# Designing a minibinder for a DUF4142 protein

The site studied here, on a DUF4142 domain-containing protein from Acetobacteraceae, poses a problem of mixed chemistry. Its helices and loops place leucine, isoleucine and valine next to charged and polar side chains. A binder has to cover the oily patches while compensating the polar groups for any water it displaces. All structures and binding effects described here are computed, not measured, so they may be mistaken.

The target sequence: MRKSFPLVAALSAILSLPALAQSGPDQPASAQPGTGRQEQSTQMSGTAGHRGSEVLSAPKFVELAASHAIFQTEAAKLALERSRDDAQRNFAQAVLAAHAQDMEKLRKNAPQGAKVPQEMSEQHRTWITQLRDAQGGNFQALYTQQQSQAPLIAVDLFRNYAQVGDNEELKRWAAAHLPVLQAHLSKARALKG

The starting binder, a helical protein of 90 residues: MDPEDLRYAEAMGRLMDEAQRVYEELADRADRLVPRVSDPDLRRRLARARQAFRGFLLRGPSRSPDGERELRRLVAAFEAAIAEIEAALR

Predicted starting complex, target first:
Amino acid sequence: MRKSFPLVAALSAILSLPALAQSGPDQPASAQPGTGRQEQSTQMSGTAGHRGSEVLSAPKFVELAASHAIFQTEAAKLALERSRDDAQRNFAQAVLAAHAQDMEKLRKNAPQGAKVPQEMSEQHRTWITQLRDAQGGNFQALYTQQQSQAPLIAVDLFRNYAQVGDNEELKRWAAAHLPVLQAHLSKARALKG
Amino acid sequence: MDPEDLRYAEAMGRLMDEAQRVYEELADRADRLVPRVSDPDLRRRLARARQAFRGFLLRGPSRSPDGERELRRLVAAFEAAIAEIEAALR
């Protein structure tokens, strides 16, 4: 059954405030329209020279994966503090356990010189602030909504990198970690009902 | 809550629900196709489209009508990348 309480959806929509992320991290077309860009398929046929910098690169994957792991850890700690729902608390405990080694594994498998961020992204930080500010039953609803979105994004990120990433060690780790993320997505959806 | 804010929030919620559904459908189609294609350019174009769509899912949509337009562009790009692979496998 679809969510019947629009206020929960409103809280999720606030995460997407246009001023916050509208075009900042995006690559505005105006920043890239050099004369050669319209022939990118032709120039991309020489794949050896271009694949790492224009597609999901190891540094970008590490950035996004680290942000996910940090977010999930912090959100799960809040749920263990604040949720009165035993199913949510059990889910949060499993998430903490599953992500306990992620930062170390990212550091171990990241290519030499790639920095593993120690802080979550601005978008994830906004999600945490919303959880901290939520009152009463709104916390439980918001945690459920975020957990329907965050694992979906992570599953796709890890699957995509495992398929087309540019670093073999990191691809192997992404593939090995993918079932954990898929289990989280499935369990999160079961919480939603 | 202001009634105008509530209507905005409901519209954004519906848009995100639709985005998640369409994304999962396209990703499932792509996952079945990618192992069958060896052309690295096709695989990279698909990966780029998926990455842009993931960014949208995380950030959430801009205010209407920009959010709806953005979702349509992302869907079209993902479908186009899939269609290129389907054509190559024919």

Each step makes one or more mutations in the parent sequence, meaning the best binder so far, and is judged against it.

## The helices facing target I153 and D156

What does E10G+Y23W+Q51L+L57V do? In binder helix 1, E10 rests on target P6, and Y23 packs against and hydrogen-bonds to target D156. In helix 2, Q51 grazes target V55 and L56, while L57 packs on target I153.

The combination is predicted to diminish binding and is dropped. No reliable binding pose emerges, so the new contacts are unknown. Glycine may weaken the helix, tryptophan may crowd D156, or valine may fall short of I153, but these effects cannot be separated.

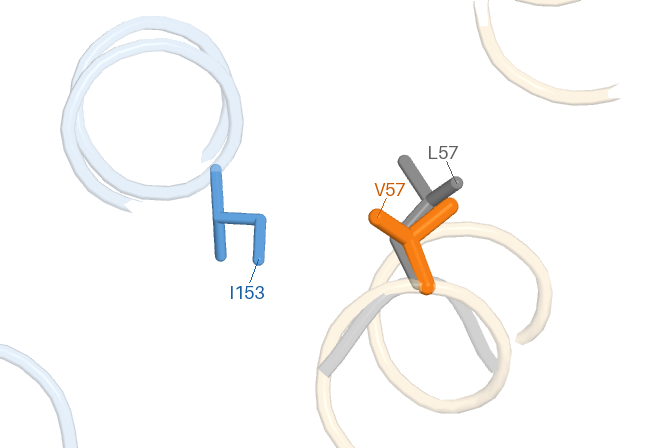
L57V near target I153, with the variant laid onto the parent's pose; in close-ups the old side chain is gray, the new one orange and target residues blue. Dashes in these pictures mark polar contacts in a single prediction; the discussion ignores those that don't recur across predictions.

How does E70S compare? E70 lies in binder helix 3 and has no lasting contact with the target.

The mutation is predicted to be neutral, and the parent sequence stays. S70 makes no steady contact either, which probably explains the tolerance. The pose shifts and binder E10 leaves target P6, suggesting that this contact matters little.

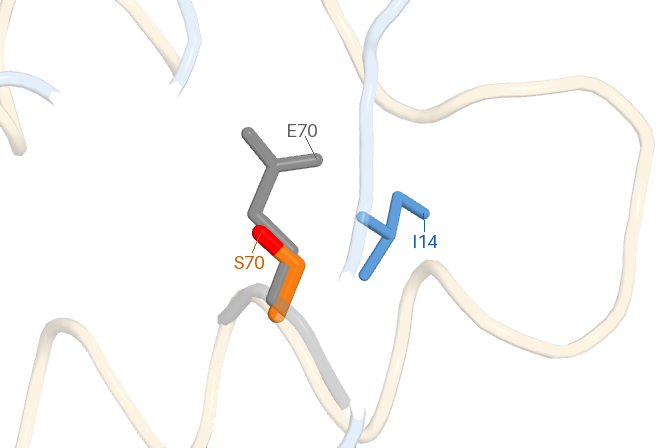
E70S and target I14, with the old binder laid onto the new pose.

What follows from P40H+R45L+A47H+R50T, all in helix 2? P40 and R45 have no regular target partners, A47 packs on target V164, and R50 forms a salt bridge with target D156.

The result is a large predicted loss, with no dependable pose, and the mutations are discarded. Threonine cannot replace arginine's charge or reach, and histidine needs much more room than alanine. Either could contribute, though neither is tested alone here.

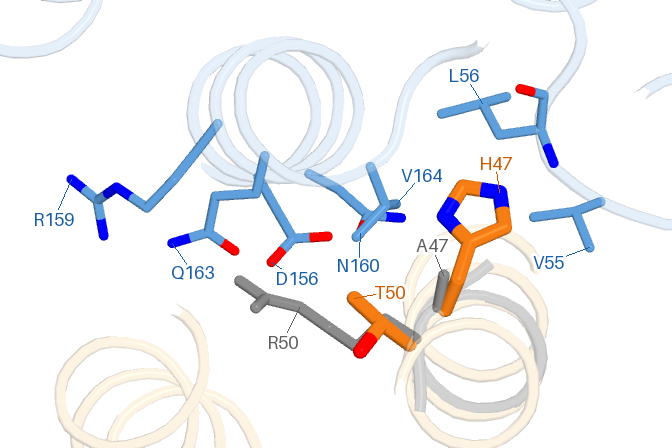
A47H and R50T laid onto the parent's pose, near target V55, L56, D156, N160 and V164.

Does A27T make a difference? A27, in helix 1, only brushes target D156.

It is predicted to boost binding, and T27 enters the parent sequence. Threonine also only brushes D156, while the pose shifts and binder E10 loses target P6. The contacts do not explain the gain, although a slightly larger side chain might adjust how the helix sits.

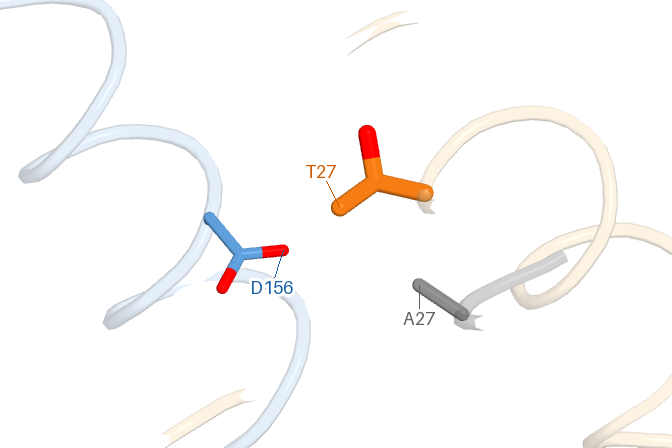
A27T beside target D156.

## Helix 2 and the flanks of helix 1

How does the binder respond to A11M+R44N+R54K+R72F? A11 in helix 1 and R72 in helix 3 lack steady target contacts. In helix 2, R44 lies against target G52, and R54 packs on target I153, D156 and L157 while forming a salt bridge with D156.

These mutations are predicted to be strongly deleterious and are not kept. The complex has no trustworthy pose. Lysine retains the charge at position 54 but lacks arginine's broad, flat guanidinium group, which makes it a plausible contributor among the four.

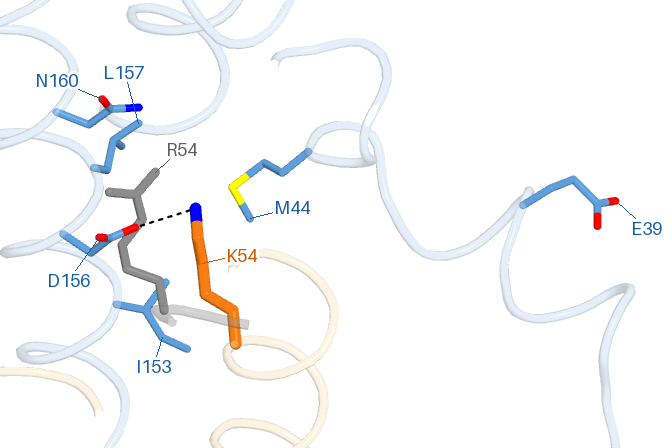
R54K with target residues including I153, D156, L157 and N160.

What is the effect of Y8A+L15M+E18R+V34A in helix 1? Y8 packs on target L17 and V34 on target Q163, whereas L15 and E18 have no consistent partners.

Binding is predicted to diminish, so the parent sequence stands. A8, M15 and R18 make no steady contacts, and A34 barely reaches Q163. In the shifted pose, binder R43 stops packing on target V164, and binder R50 on target N160. Trimming side chains at both ends of the helix may loosen its fit.

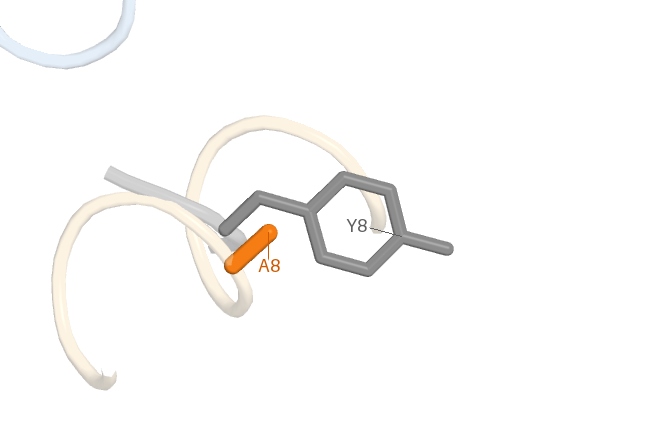
Y8A, with the old binder laid onto the new pose and no target residue close enough to draw.

What happens with A47K alone? In the current pose, this helix 2 alanine sits against target L56.

A large loss is predicted, no reliable pose is found, and alanine stays. The likely reason is that a long, charged side chain fits poorly in a close, nonpolar contact. The earlier result with histidine here is consistent with limited space.

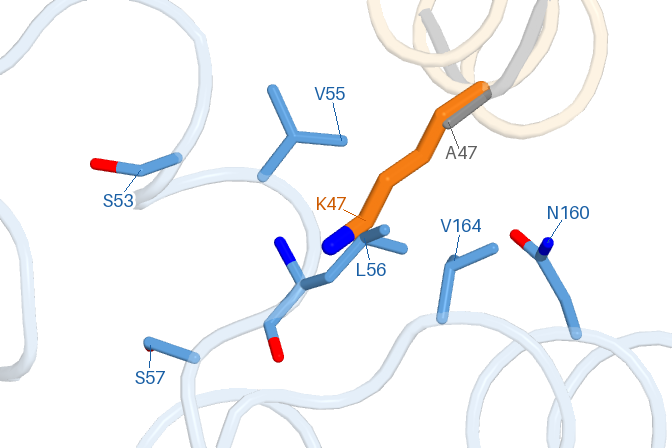
A47K laid onto the parent's pose, near target residues including V55, L56 and V164.

Where does R48Q+R50I+Q51S+L57I lead? Along helix 2, R48 grazes target G52 and V55, and R50 pairs with target D156 and packs on N160. Q51 rests on target V55, and L57 on target I153.

The set is predicted to diminish binding sharply and is rejected. Its pose is too uncertain to show contacts. Removing the R50 salt bridge is again a possible cause, but the set also shortens position 51 and changes the branching at position 57.

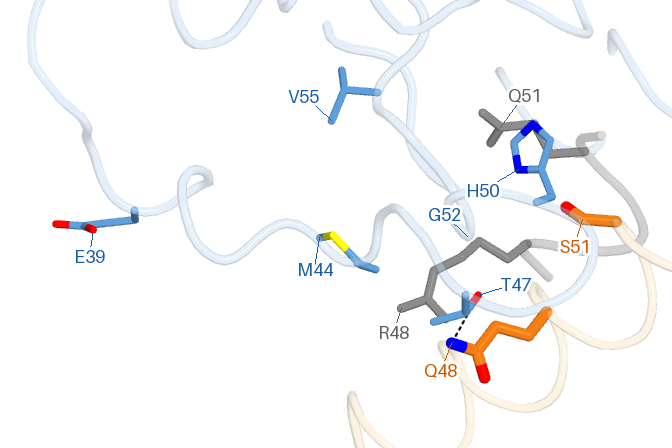
Q51S and R48Q with target residues including H50, G52 and V55.

And Y8R+Y23K+R50Q+S64I? Binder Y8 touches target L17, and Y23 packs on target L152 and D156, hydrogen-bonding to the latter. R50 engages target D156 and N160, while S64, in the loop after helix 2, has no steady partner.

This step is predicted to be highly deleterious, leaving no credible pose, and the parent sequence is unchanged. Two aromatic rings and a salt bridge disappear together. A lysine at position 23 could in principle pair with D156, but it evidently does not rescue this combination.

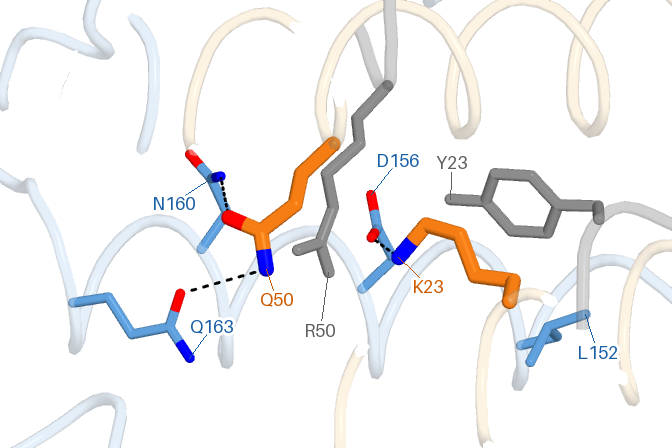
R50Q and Y23K near target L152, D156, N160 and Q163.

## The target's V55 loop and the binder's contact face

What comes of R44D+Q51F+S62T+R63G? In helix 2, R44 packs on target G52 and Q51 on target V55. In the following loop, S62 has no steady contact and R63 just brushes target I14.

The outcome is a large predicted gain, and all four mutations join the parent sequence. F51 packs on target V55, K60 and L64, D44 lightly touches target S53, and T62 and G63 have no steady partners. As the pose shifts, binder D31 gains a backbone hydrogen bond with target Q163, binder V34 meets target V164, and binder P61 meets target S16.

A phenyl ring suits a patch made of valine, leucine and the hydrocarbon part of lysine. That makes F51 an attractive explanation, but no variant isolates its contribution.

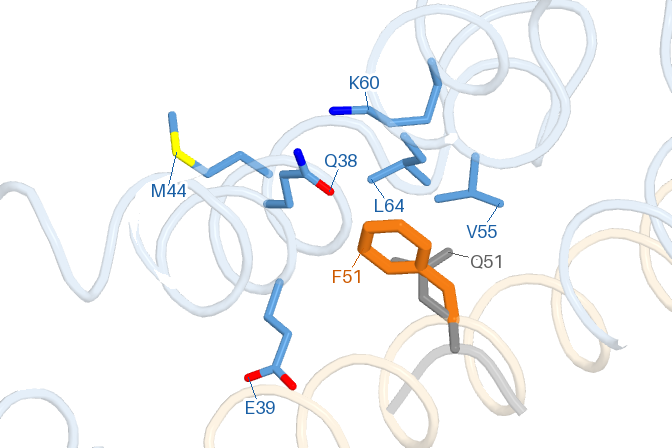
Q51F with target residues including V55, K60 and L64.

Does T62D alter the picture? This binder loop threonine has no persistent target contact.

The predicted effect is neutral, so T62 remains. Aspartate finds no partner either, and binder P61 slips off target S16 as the pose moves. Position 62 probably has enough access to water to accommodate a charge.

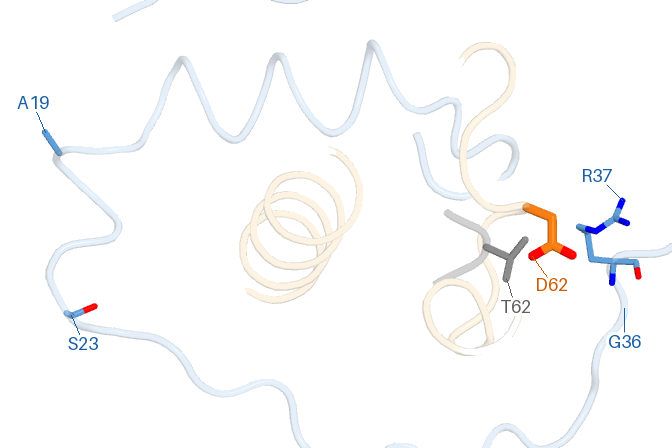
T62D with target A19, S23, G36 and R37.

What about R50E by itself? This helix 2 arginine packs on target D156 and N160 and forms a salt bridge with D156.

The charge reversal is predicted to diminish binding greatly, with no reliable pose, and arginine is retained. Glutamate would replace an attraction to D156 with repulsion. The earlier sets with threonine, isoleucine or glutamine here also bring large predicted losses, consistent with a need for the salt bridge, though those sets contain other mutations.

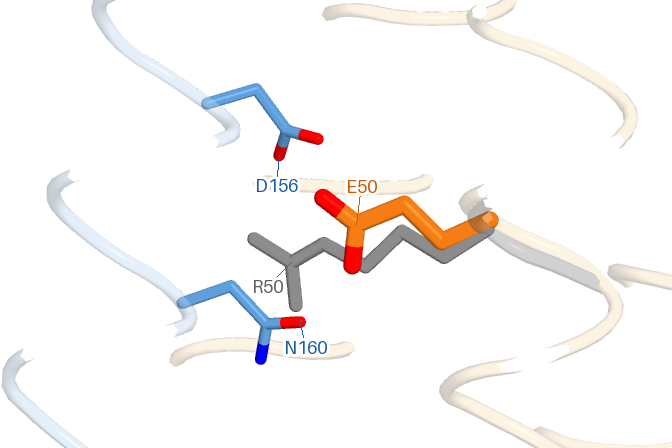
R50E laid onto the parent's pose, beside target D156 and N160.

How does M12L fare? M12, early in helix 1, packs on target A13.

It is predicted to leave binding about the same and is not adopted. L12 packs on target L17 instead, and the shifted pose loses the contact between binder P61 and target S16. One nonpolar contact appears to substitute for another.

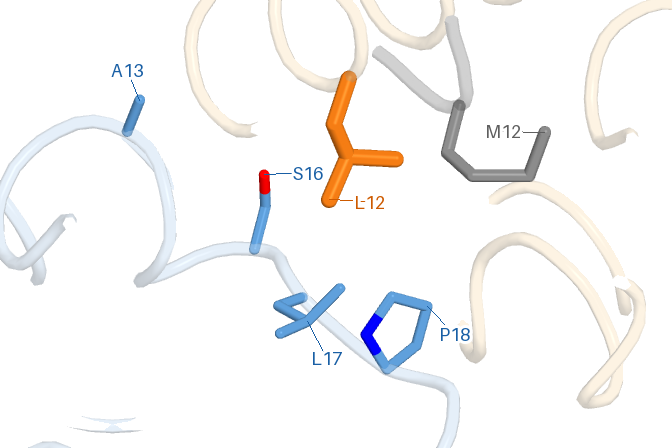
M12L near target A13, S16, L17 and P18.

## Around target D156 and along the rim

What does Y23F change? Y23, in helix 1, packs on target L152 and D156 and hydrogen-bonds to D156.

The mutation is predicted to be beneficial, and F23 becomes part of the parent sequence. The ring keeps its packing on L152 and D156 without the hydrogen bond. The pose shifts, separating binder V34 from target V164 and binder P61 from target S16.

Because binder R50 and R54 already pair with D156, the hydroxyl may not repay the cost of removing its water. The sets containing tryptophan or lysine here are predicted losses, which is compatible with a preference for a compact, nonpolar ring but does not prove it.

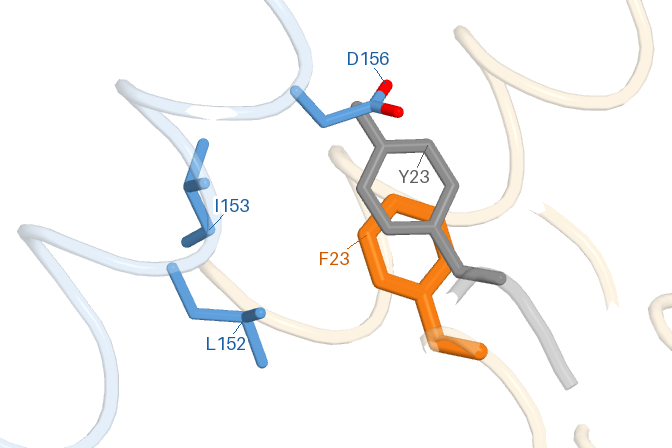
Y23F beside target L152, I153 and D156.

What does S64I do on its own? This binder loop serine makes no steady target contact.

The prediction is neutral, and serine stays. I64 also finds no partner, while binder F51 loses target K60 in the shifted pose. An added nonpolar group probably offers little without a surface to cover. The result also suggests that S64I is not the main cause of the predicted loss in its earlier combination.

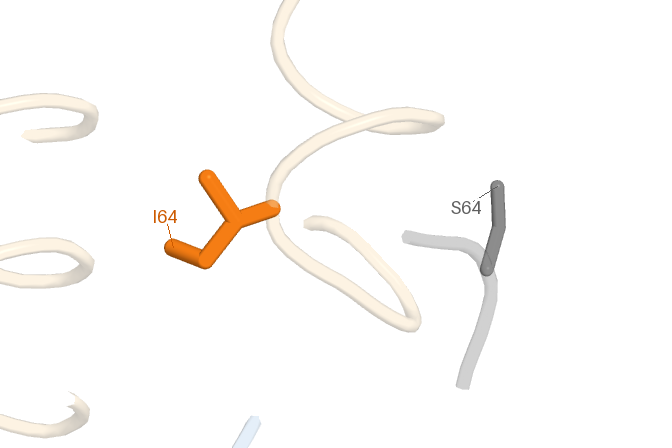
S64I, with the old binder laid onto the new pose and no target residue near enough to draw.

How does P40Y turn out? P40, at the start of helix 2, has no regular target partner.

Binding is predicted to be essentially unchanged, and the mutation is not carried forward. The pose shifts, and Y40 hydrogen-bonds to the backbone of target R51 and S53. Such bonds to a loop may merely replace bonds to water.

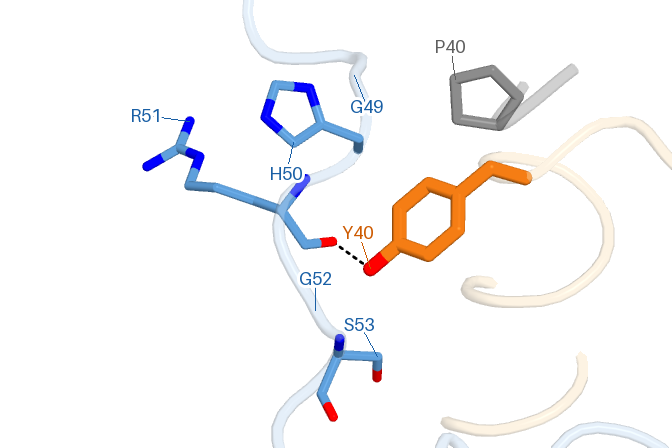
P40Y beside the target stretch from G49 to S53.

What results from T27K? T27, in helix 1, is in slight contact with target D156.

Lysine is predicted to be severely deleterious, no dependable pose remains, and threonine is kept. A positive charge near D156 sounds attractive, but target R159 and the binder's own arginines are also nearby. Since alanine and threonine both fit, crowding or charge repulsion is a reasonable inference.

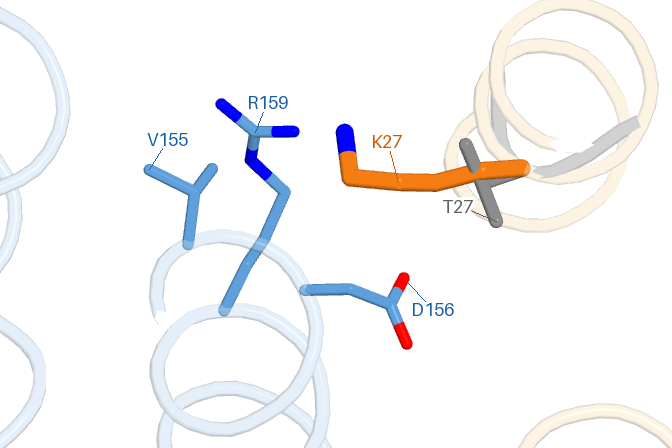
T27K laid onto the parent's pose, near target V155, D156 and R159.

What is the consequence of R54M? This helix 2 arginine lies across target I153, D156 and L157 and forms a salt bridge with D156.

The predicted loss is large, and R54 stays. Methionine touches only I153. In the shifted pose, binder D44 no longer packs on target S53, and binder L58 loses its backbone hydrogen bond with target W127. Arginine seems to supply both charge pairing and broad packing, which would also fit the earlier result for the set containing lysine.

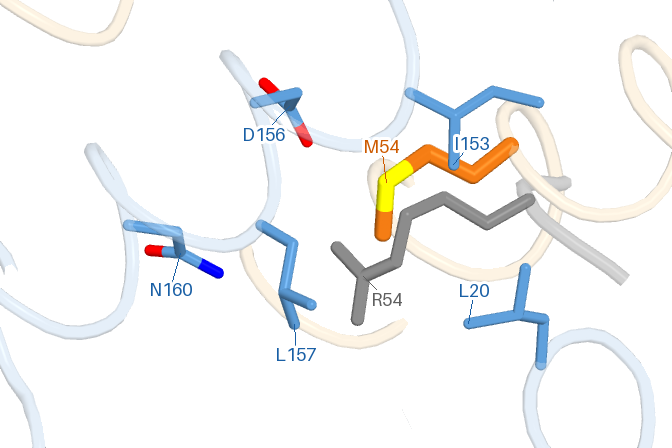
R54M with target residues including I153, D156, L157 and N160.

## What this target wants from a binder

The best design carries Y23F+A27T+R44D+Q51F+S62T+R63G. It has a confidently modelled interface and a large predicted gain in binding over the start.

Its sequence: MDPEDLRYAEAMGRLMDEAQRVFEELTDRADRLVPRVSDPDLRDRLARARFAFRGFLLRGPTGSPDGERELRRLVAAFEAAIAEIEAALR

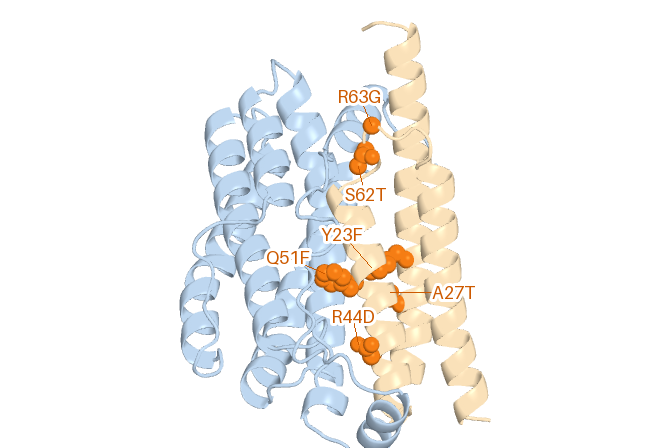
The whole final complex, with the target pale blue, the binder pale orange and side chains that differ from the start as orange spheres.

The predictions favor an interface centered on target D156, with arginines at binder positions 50 and 54 forming salt bridges to it. Beside them, phenylalanine is preferred to tyrosine at position 23, against target L152. Position 27 favors threonine over alanine, and position 47 favors keeping a small side chain against target L56.

Nonpolar packing surrounds this center. Binder L57 and L58 cover target I153, with L58 also reaching Q123 and W127. Binder F51 covers target V55, K60 and L64, and binder D44 hydrogen-bonds to target S53, though the predicted benefit of these two belongs to their whole set of mutations. Further salt bridges join binder D17, E24 and D31 to target K192, R189 and R159, respectively, but their importance is untested.

The tested substitutions at binder positions 12, 40, 62, 64 and 70 make little predicted difference on their own. The predictions argue most clearly against lysine at position 27 or 47, a negative charge at position 50, and a purely nonpolar replacement such as methionine for R54.